The site on phosphoribosyl-AMP cyclohydrolase from Candidatus Aquicultor secundus poses a problem of mixed chemistry. Its loops are rich in serine, threonine, glycine and histidine, with charged and aromatic side chains close by. A binder has to cover that surface while compensating any polar groups it takes out of water.

Target sequence: MQILEELKFDSNGLIPAIIQEVGTNEILMVAYMNKESVKKTIETGRTWFWSRSRQQYWCKGDTSGHIQNVKEIRYDCDADALLVLVEQVGVACHTGHKSCFFRAIDTTTGESVKIADPEITTL

Starting nanobody (VHH): QVQLVESGGGSVQPGGSLRLSCVVSGYTLSDFDVGWFRQVPGKGLEWVSGILVLVGLTYYADSVKGRFTISQDNAKNTVYLQMNSLKPEDTAMYYCAAELYTYSDSDPETYWGKGTQVTVSS

Predicted complex (target, then binder):
């Protein structure tokens, strides 16, 4: 797959992937991929990540059912980051939040502020 | 060490009910997302149902929606799959799996049970 040779992986063989929901444009999460997990993501249409701490591949939502169906994969001008547009089934965060970015830093005080509540309805 | 143990499988006639249990040891249950899978001999694994234990949010495959209910009892560190209106096509080995989120939502560890057999036949 020629695109894998054009992407720029860091010194650990990794590329960051930003996951965005189609339709809402909400940024859901960020995680890391290596060359093989990018290949798995393209081939399966599901987001596959590389776990740095466990040295294993994982497919988002395989256990919970909150899968991410890939609709488009973009890469940045330097080819060193991915933007993956997905249809998110359910929520992206194990805390029940649609996005893992449910906390903000107040730029005046430096304090943490929650900006979203978890979803608790059955889908 | 994390261990998952399934139980509650058995033989039942069509239309019957069974309740599977998945007992998790080694960590507090709310640190996991838990799912049920099934496998018919000679076929791949099929995801059946999942639960985000921290918030109790449940999800189901279309083939079981309305018939199966996933639930949790945090005091017993157990996830259940209540299976009603069972059909012959529900015959499979059923596995529970748990994704552990110790420090990061982007780096889970997955553990599997050894399975429990469900057989639906007249």
């Amino acid at each position: 797959m020629q695109i894998l040779e054009e992407l720029k992986f860091d010194s650990n063989g990794l590329i960051p992937a930003i996951i965005q929901e189609v339709g809402t444009n909400e940024i859901l999460m960020v995680a890391y991929m290596n060359k093989e997990s990018v290949k798995k993501t393209i081939e399966t249409g599901r987001t596959w990540f590389w776990s740095r701490s466990r040295q294993q591949y994982w497919c988002k939502g395989d256990t919970s059912g909150h899968i991410q169906n890939v609709k488009e994969i973009r890469y940045d001008c330097d080819a060193d980051a991915l933007l993956v547009l997905v249809e998110q089934v359910g929520v992206a965060c194990h805390t029940g939040h649609k996005s893992c970015f449910f906390r903000a830093i107040d730029t005046t005080t430096g304090e943490s502020v929650k900006i979203a509540d978890p979803e608790i309805t059955t889908l | 060490q994390v261990q998952l143990v399934e139980s509650g499988g058995g033989s039942v006639q069509p239309g019957g009910s069974l309740r599977l249990s998945c007992v998790v040891s080694g960590y507090t249950l709310s640190d996991f997302d838990v799912g049920w899978f099934r496998q018919v001999p000679g076929k791949g694994l099929e995801w059946v149902s999942g639960i985000l234990v921290l918030v109790g949010l449940t999800y189901y495959a279309d083939s079981v929606k309305g018939r199966f209910t996933i639930s949790q009892d945090n005091a017993k560190n157990t996830v259940y799959l209540q299976m009603n209106s069972l059909k012959p096509e529900d015959t499979a080995m059923y596995y529970c799996a748990a994704e552990l989120y110790t420090y990061s939502d982007s780096d889970p560890e997955t553990y599997w049970g050894k399975g429990t057999q469900v057989t639906v036949s007249s």

All structures and binding changes here come from computational evaluation of predicted interfaces, not from measurement. Numbering runs sequentially along each chain and follows no antibody scheme. Each round mutates the best design so far, the incumbent, and residues belong to the binder unless marked as the target's.

## Round 1: Leu52Val

Versus the incumbent, Leu52Val is predicted to bind worse. In CDR2, Leu52 rests against target His66. Valine keeps that contact, but neighbouring Val55 loses target Thr95, among other shifts. The shorter, β-branched side chain may support the loop less well, so leucine stays.

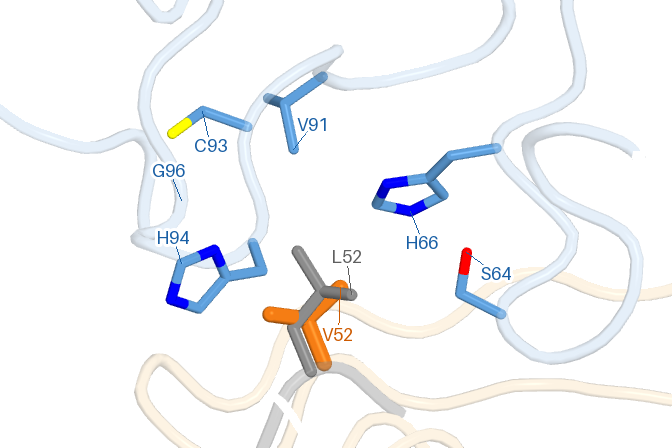
Leu52Val near target His66 and His94, with the old side chain gray, the new one orange and target residues blue. Dashes in these pictures mark polar contacts in a single prediction; the text counts only contacts that most of the models share.

## Round 2: Gly50Ser

With the incumbent as the baseline, Gly50Ser sharply lowers predicted affinity. Gly50 in CDR2 just grazes target Thr63 and Ser64. The serine variant yields no reliable bound structure to inspect, but a reasonable guess is that a side chain does not fit here.

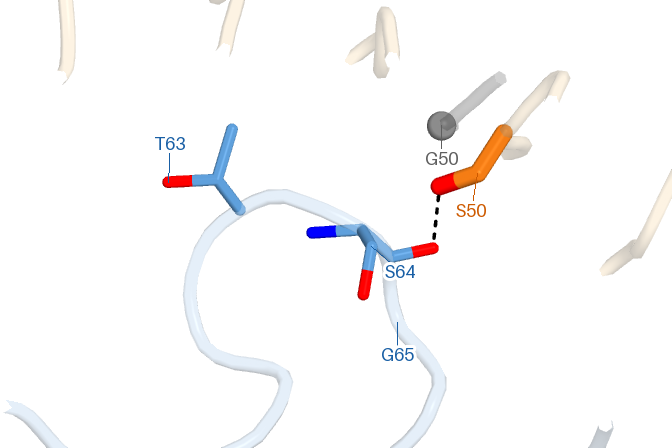
Gly50Ser beside target Thr63, Ser64 and Gly65.

## Round 3: Glu99Ile and Pro108Ile

The binder bearing Glu99Ile and Pro108Ile is expected to engage the target far less tightly than the incumbent. Both sit in CDR3, where Glu99 hydrogen-bonds to target Thr63, while Pro108 lies against target Trp58 and bonds through its backbone to target Arg54. The mutant cannot be placed with confidence. Losing a polar partner or proline's backbone constraint could each matter, and this pair cannot separate them.

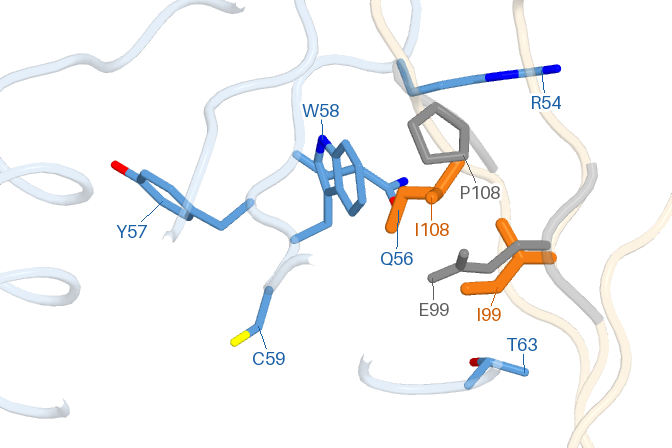
Glu99Ile and Pro108Ile with target Arg54, Trp58 and Thr63.

## Round 4: Asp107Leu and Glu109Ala

Asp107Leu with Glu109Ala is a probable improvement in modelled binding. In CDR3, Asp107 hydrogen-bonds to target Ser51 and Ser53, whereas leucine settles against target Phe49, Ser51 and Trp58. Ala109 touches target Arg54, as the glutamate does. Meanwhile, Glu99 gains a hydrogen bond to target Trp58, and Asp105 switches from target His94 to target Ser51.

A hydrophobic side chain plausibly suits those two aromatic rings better than a carboxylate, though the gain belongs to the pair. Both mutations are carried forward.

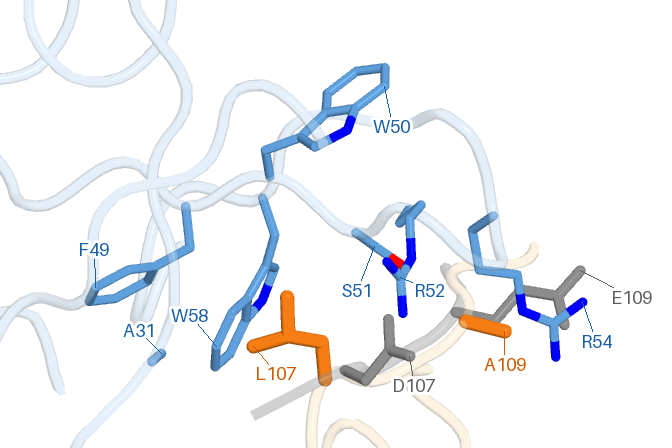
Asp107Leu and Glu109Ala with target Phe49, Ser51, Arg54 and Trp58.

## Round 5: Leu52Asn and Tyr101Asp

Leu52Asn with Tyr101Asp greatly weakens predicted binding. In the incumbent, Leu52 covers target His66 and CDR3's Tyr101 covers target His94. Small polar replacements would offer those rings less packing surface, but with no trustworthy model of the mutant complex, that remains an inference. Neither is kept.

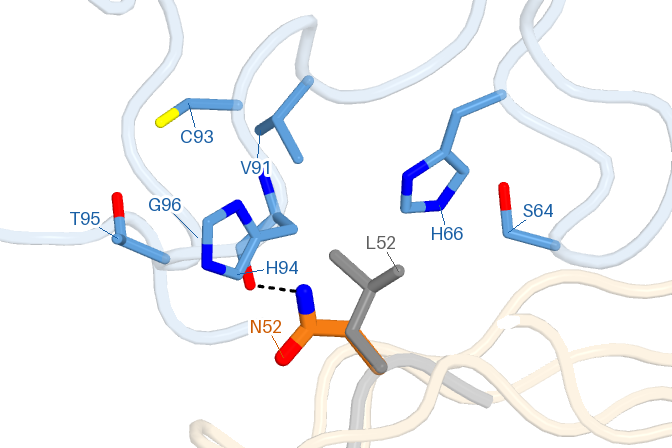
Leu52Asn near target His66, Val91 and His94.

## Round 6: Leu54Ala and Glu99Asn

Against the incumbent, Leu54Ala with Glu99Asn is computed to bind far worse. Trimming Leu54 in CDR2 removes its contact with target Thr95 and leaves only a glancing touch on target His94. Asn99 retains the hydrogen bond to target Thr63 but lets go of target Trp58, and Tyr103 leaves target Arg54. Two loops lose contacts at once, so either mutation could be responsible.

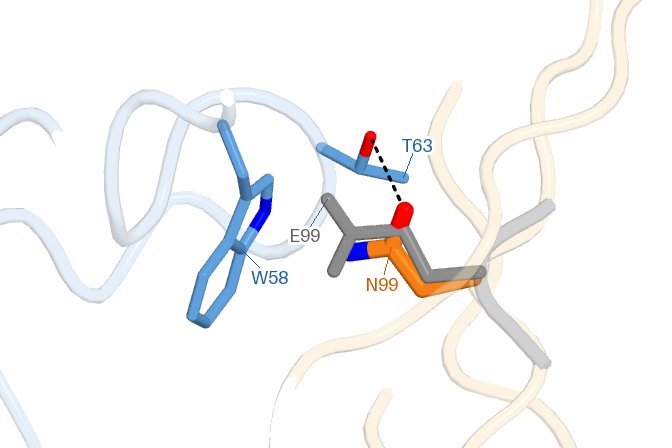
Glu99Asn with target Trp58 and Thr63.

## Round 7: Thr58Ala

Thr58Ala keeps predicted affinity at about the incumbent's level. This CDR2 threonine leans on target Leu123. Alanine instead makes a backbone hydrogen bond to target Thr121, which Leu57 now also touches. The small changes seem to cancel, and the incumbent keeps threonine.

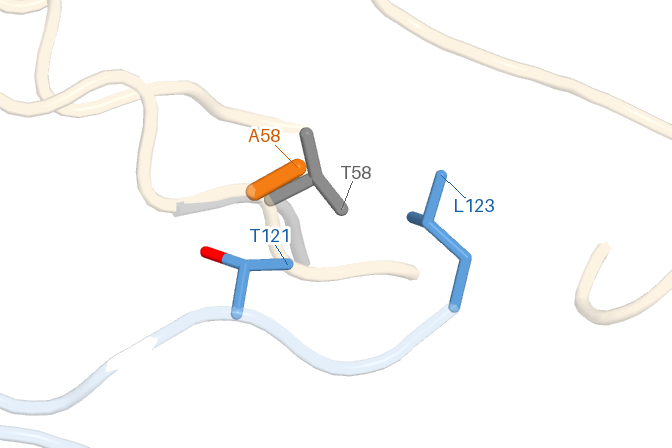
Thr58Ala beside target Thr121 and Leu123.

## Round 8: Gly50Ala

The binder bearing Gly50Ala is modelled to hold the target much less tightly than the incumbent. The added methyl meets target Ser64, but other CDR2 contacts disappear: Leu52 with target His66, Leu54 with target Thr95, and Gly56's backbone hydrogen bond to target Thr121. Together with the serine result, this suggests that even a small side chain prevents the loop from seating. One new contact can cost several others.

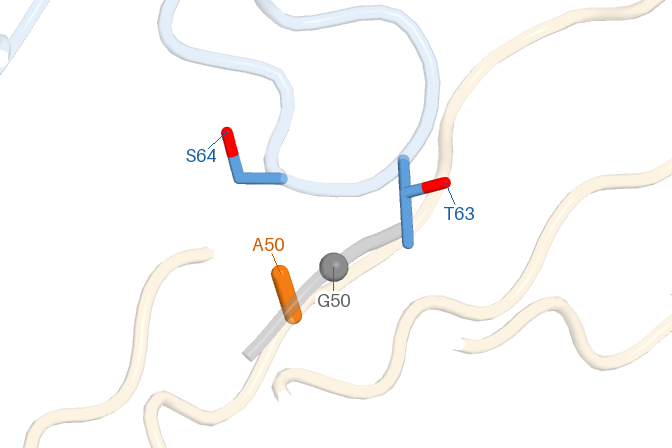
Gly50Ala next to target Thr63 and Ser64.

## Round 9: Leu54Ala

Leu54Ala alone is a probable impairment of computed binding. Again the packing on target Thr95 gives way to a faint contact with target His94, and Tyr103 leaves target Arg54. Leucine's nonpolar reach appears useful. The penalty is smaller than in round 6, implying that Glu99Asn adds its own cost there.

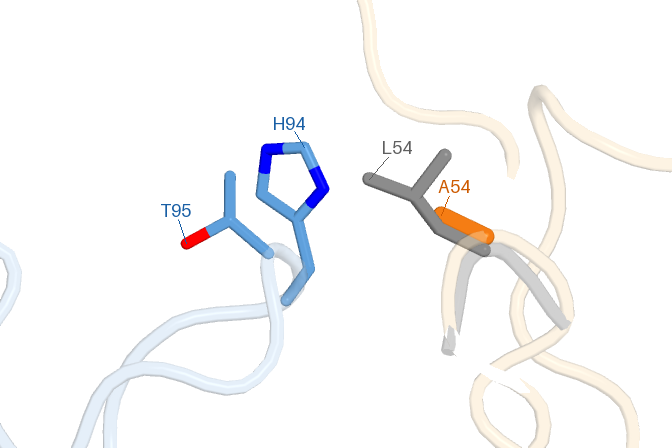
Leu54Ala with target His94 and Thr95.

## Round 10: Glu99Lys

Glu99Lys weakens predicted binding. Lysine forms a salt bridge with target Asp62 and still touches target Thr63, but gives up the hydrogen bonds to target Trp58 and Thr63. Tyr103 also loses target Arg54. A charged lysine side chain cannot accept hydrogen bonds, and the new ion pair apparently does not repay the loss.

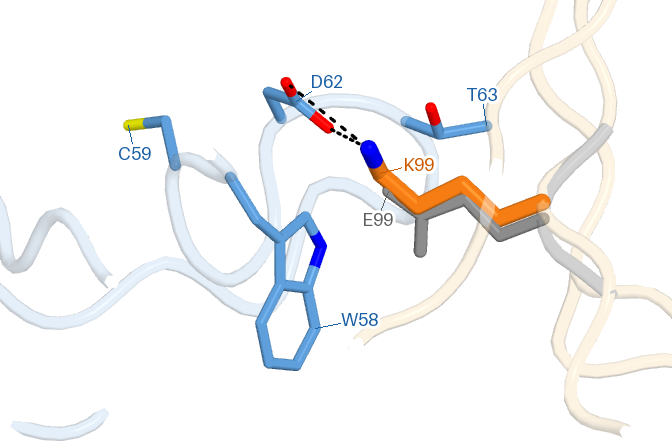
Glu99Lys with target Trp58, Asp62 and Thr63.

## Round 11: Ala109Tyr

Compared with the incumbent, Ala109Tyr is expected to bind worse. Tyrosine preserves alanine's contact with target Arg54 and adds target Gln56, so the contacts do not explain the result. Alanine stays.

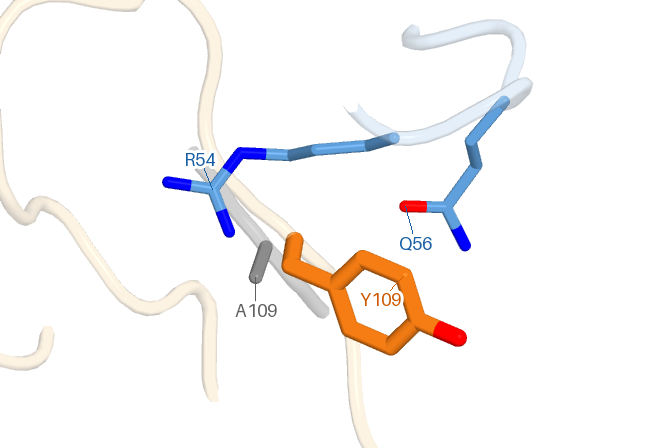
Ala109Tyr beside target Arg54 and Gln56.

## Round 12: Glu99Asn and Tyr103Asp

Glu99Asn with Tyr103Asp drops modelled affinity far below the incumbent's. Asn99 again holds target Thr63 without target Trp58. In CDR3, Tyr103 lies against target Arg54, but aspartate finds no lasting partner despite its complementary charge. Gly56 also loses its bond to target Thr121. The result fits a cost for asparagine, although Tyr103Asp's share is unknown.

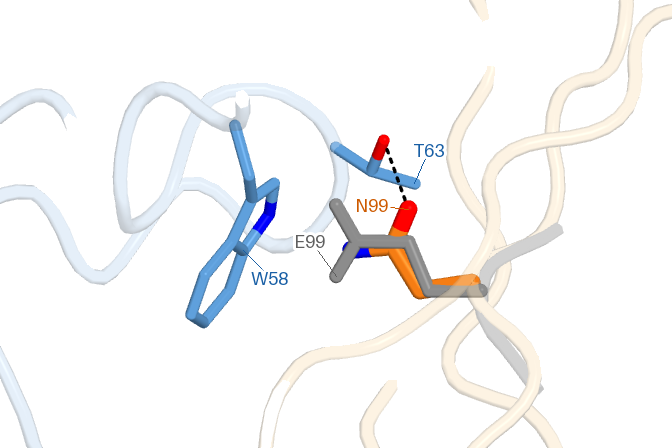
Glu99Asn shown against target Trp58 and Thr63.

## Round 13: Glu99Asp

The binder bearing Glu99Asp is predicted to engage the target more tightly than the incumbent. Aspartate keeps the hydrogen bonds to both target Trp58 and Thr63, though it no longer packs against the tryptophan. Thr102 gains a hydrogen bond to target Arg54 as Tyr103 loses contact with it.

Both acids bridge the two partners, which asparagine and lysine fail to do. The shorter acid may do so with less flexibility to surrender, or let CDR3 sit more comfortably. Asp99 is carried forward.

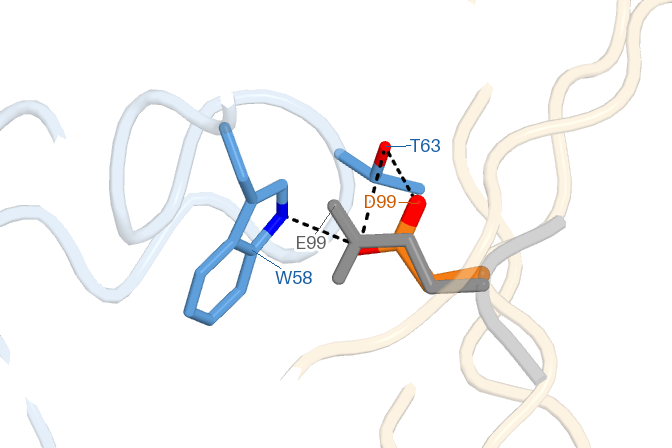
Glu99Asp with target Trp58 and Thr63.

## Round 14: Leu54Arg

Leu54Arg is a likely setback for predicted binding. Like alanine, arginine loses target Thr95 and only brushes target His94. A new contact between Leu107 and target Trp50 does not rescue it. Since both a shorter and a longer side chain fall short, leucine's nonpolar shape is probably what counts.

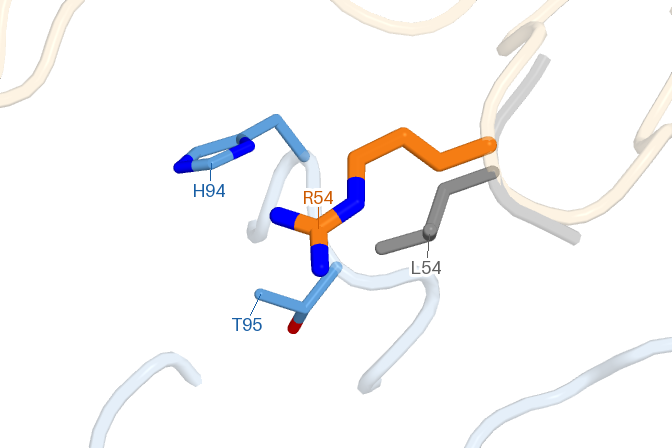
Leu54Arg near target His94 and Thr95.

## Round 15: Thr58Ala and Leu107Asp

Thr58Ala with Leu107Asp weakens computed binding. Asp107 regains a hydrogen bond to target Ser51 but gives up target Phe49, and Asp99 loses its bond to target Trp58. In CDR2, positions 56 and 58 lose backbone bonds to target Thr121. Thr58Ala alone is roughly neutral on an earlier incumbent, so suspicion falls mainly on Leu107Asp, in agreement with round 4.

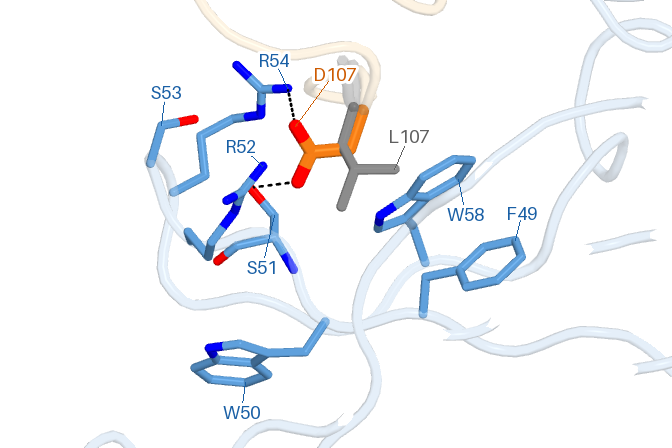
Leu107Asp with target Phe49, Ser51 and Trp58.

## Round 16: Pro108Val

Versus the incumbent, Pro108Val is modelled to bind worse. Valine trades proline's packing on target Trp58 for a backbone hydrogen bond to target Arg54. Leu52 and Leu107 each gain a contact, but the bonds from Asp99 to target Trp58 and from Thr102 to target Arg54 vanish. Proline may hold CDR3 in a shape that serves those neighbours.

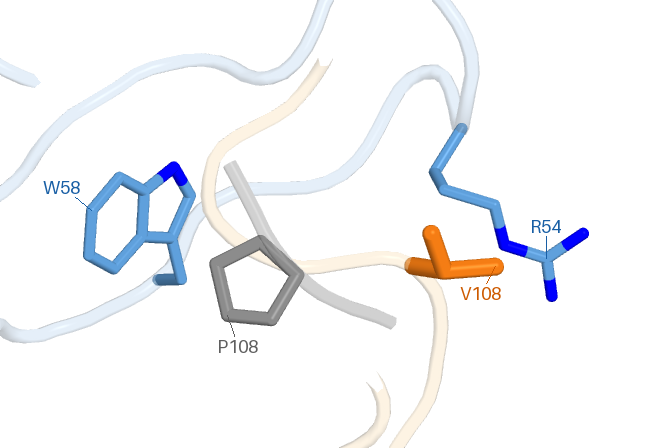
Pro108Val beside target Arg54 and Trp58.

## Round 17: Tyr59Met

With the incumbent as the baseline, Tyr59Met raises predicted affinity. The incumbent's CDR2 tyrosine rests only on target Val89, while methionine reaches target Gly65, His66, Val89 and Leu123. Leu57 adds target Glu119 and Leu123, and Thr58 hydrogen-bonds to target Thr122, although Val55 and Gly56 each lose a contact. A flexible thioether probably follows this uneven surface better than a rigid ring. Met59 is kept.

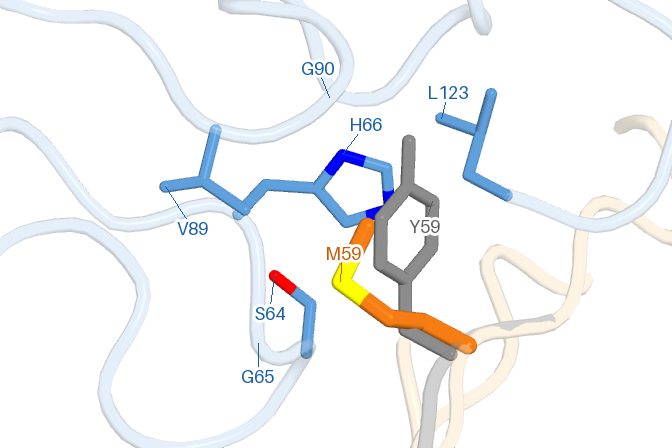
Tyr59Met among target Gly65, His66, Val89 and Leu123.

## What the target wants

The best design combines Tyr59Met, Glu99Asp, Asp107Leu and Glu109Ala. It is predicted to bind far better than the start, with a confidently modelled interface.

Final sequence: QVQLVESGGGSVQPGGSLRLSCVVSGYTLSDFDVGWFRQVPGKGLEWVSGILVLVGLTMYADSVKGRFTISQDNAKNTVYLQMNSLKPEDTAMYYCAADLYTYSDSLPATYWGKGTQVTVSS

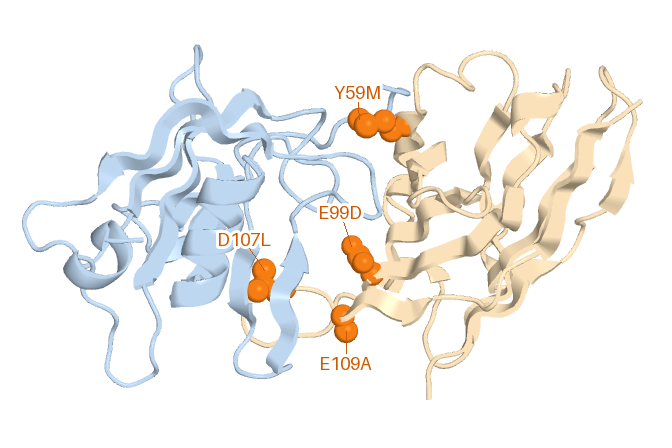
The final complex, with the target pale blue, the binder pale orange and the side chains that differ from the start as orange spheres.

In CDR3, the predictions favor a short carboxylate at 99 to bridge target Trp58 and Thr63, leucine at 107 against target Phe49, Trp50 and Trp58, and proline at 108. In CDR2, they favor glycine at 50 and well-fitted nonpolar side chains: Leu52 on target His66, Leu54 on target Thr95, and Met59 between target His66, Val89 and Leu123.

Framework residues Phe37 and Trp47 hold the loop around target Thr63, Leu57 lies along the target's C-terminal stretch, and Tyr101 covers target His94. None of these is varied alone, so their preferences remain open.

The predictions argue against adding a side chain at 50, shortening either CDR2 leucine, putting arginine at 54, removing the acid at 99, returning an acid to 107, or placing tyrosine at 109. They favor a new contact when it leaves the seating of CDR2 and the hydrogen bonds from position 99 intact.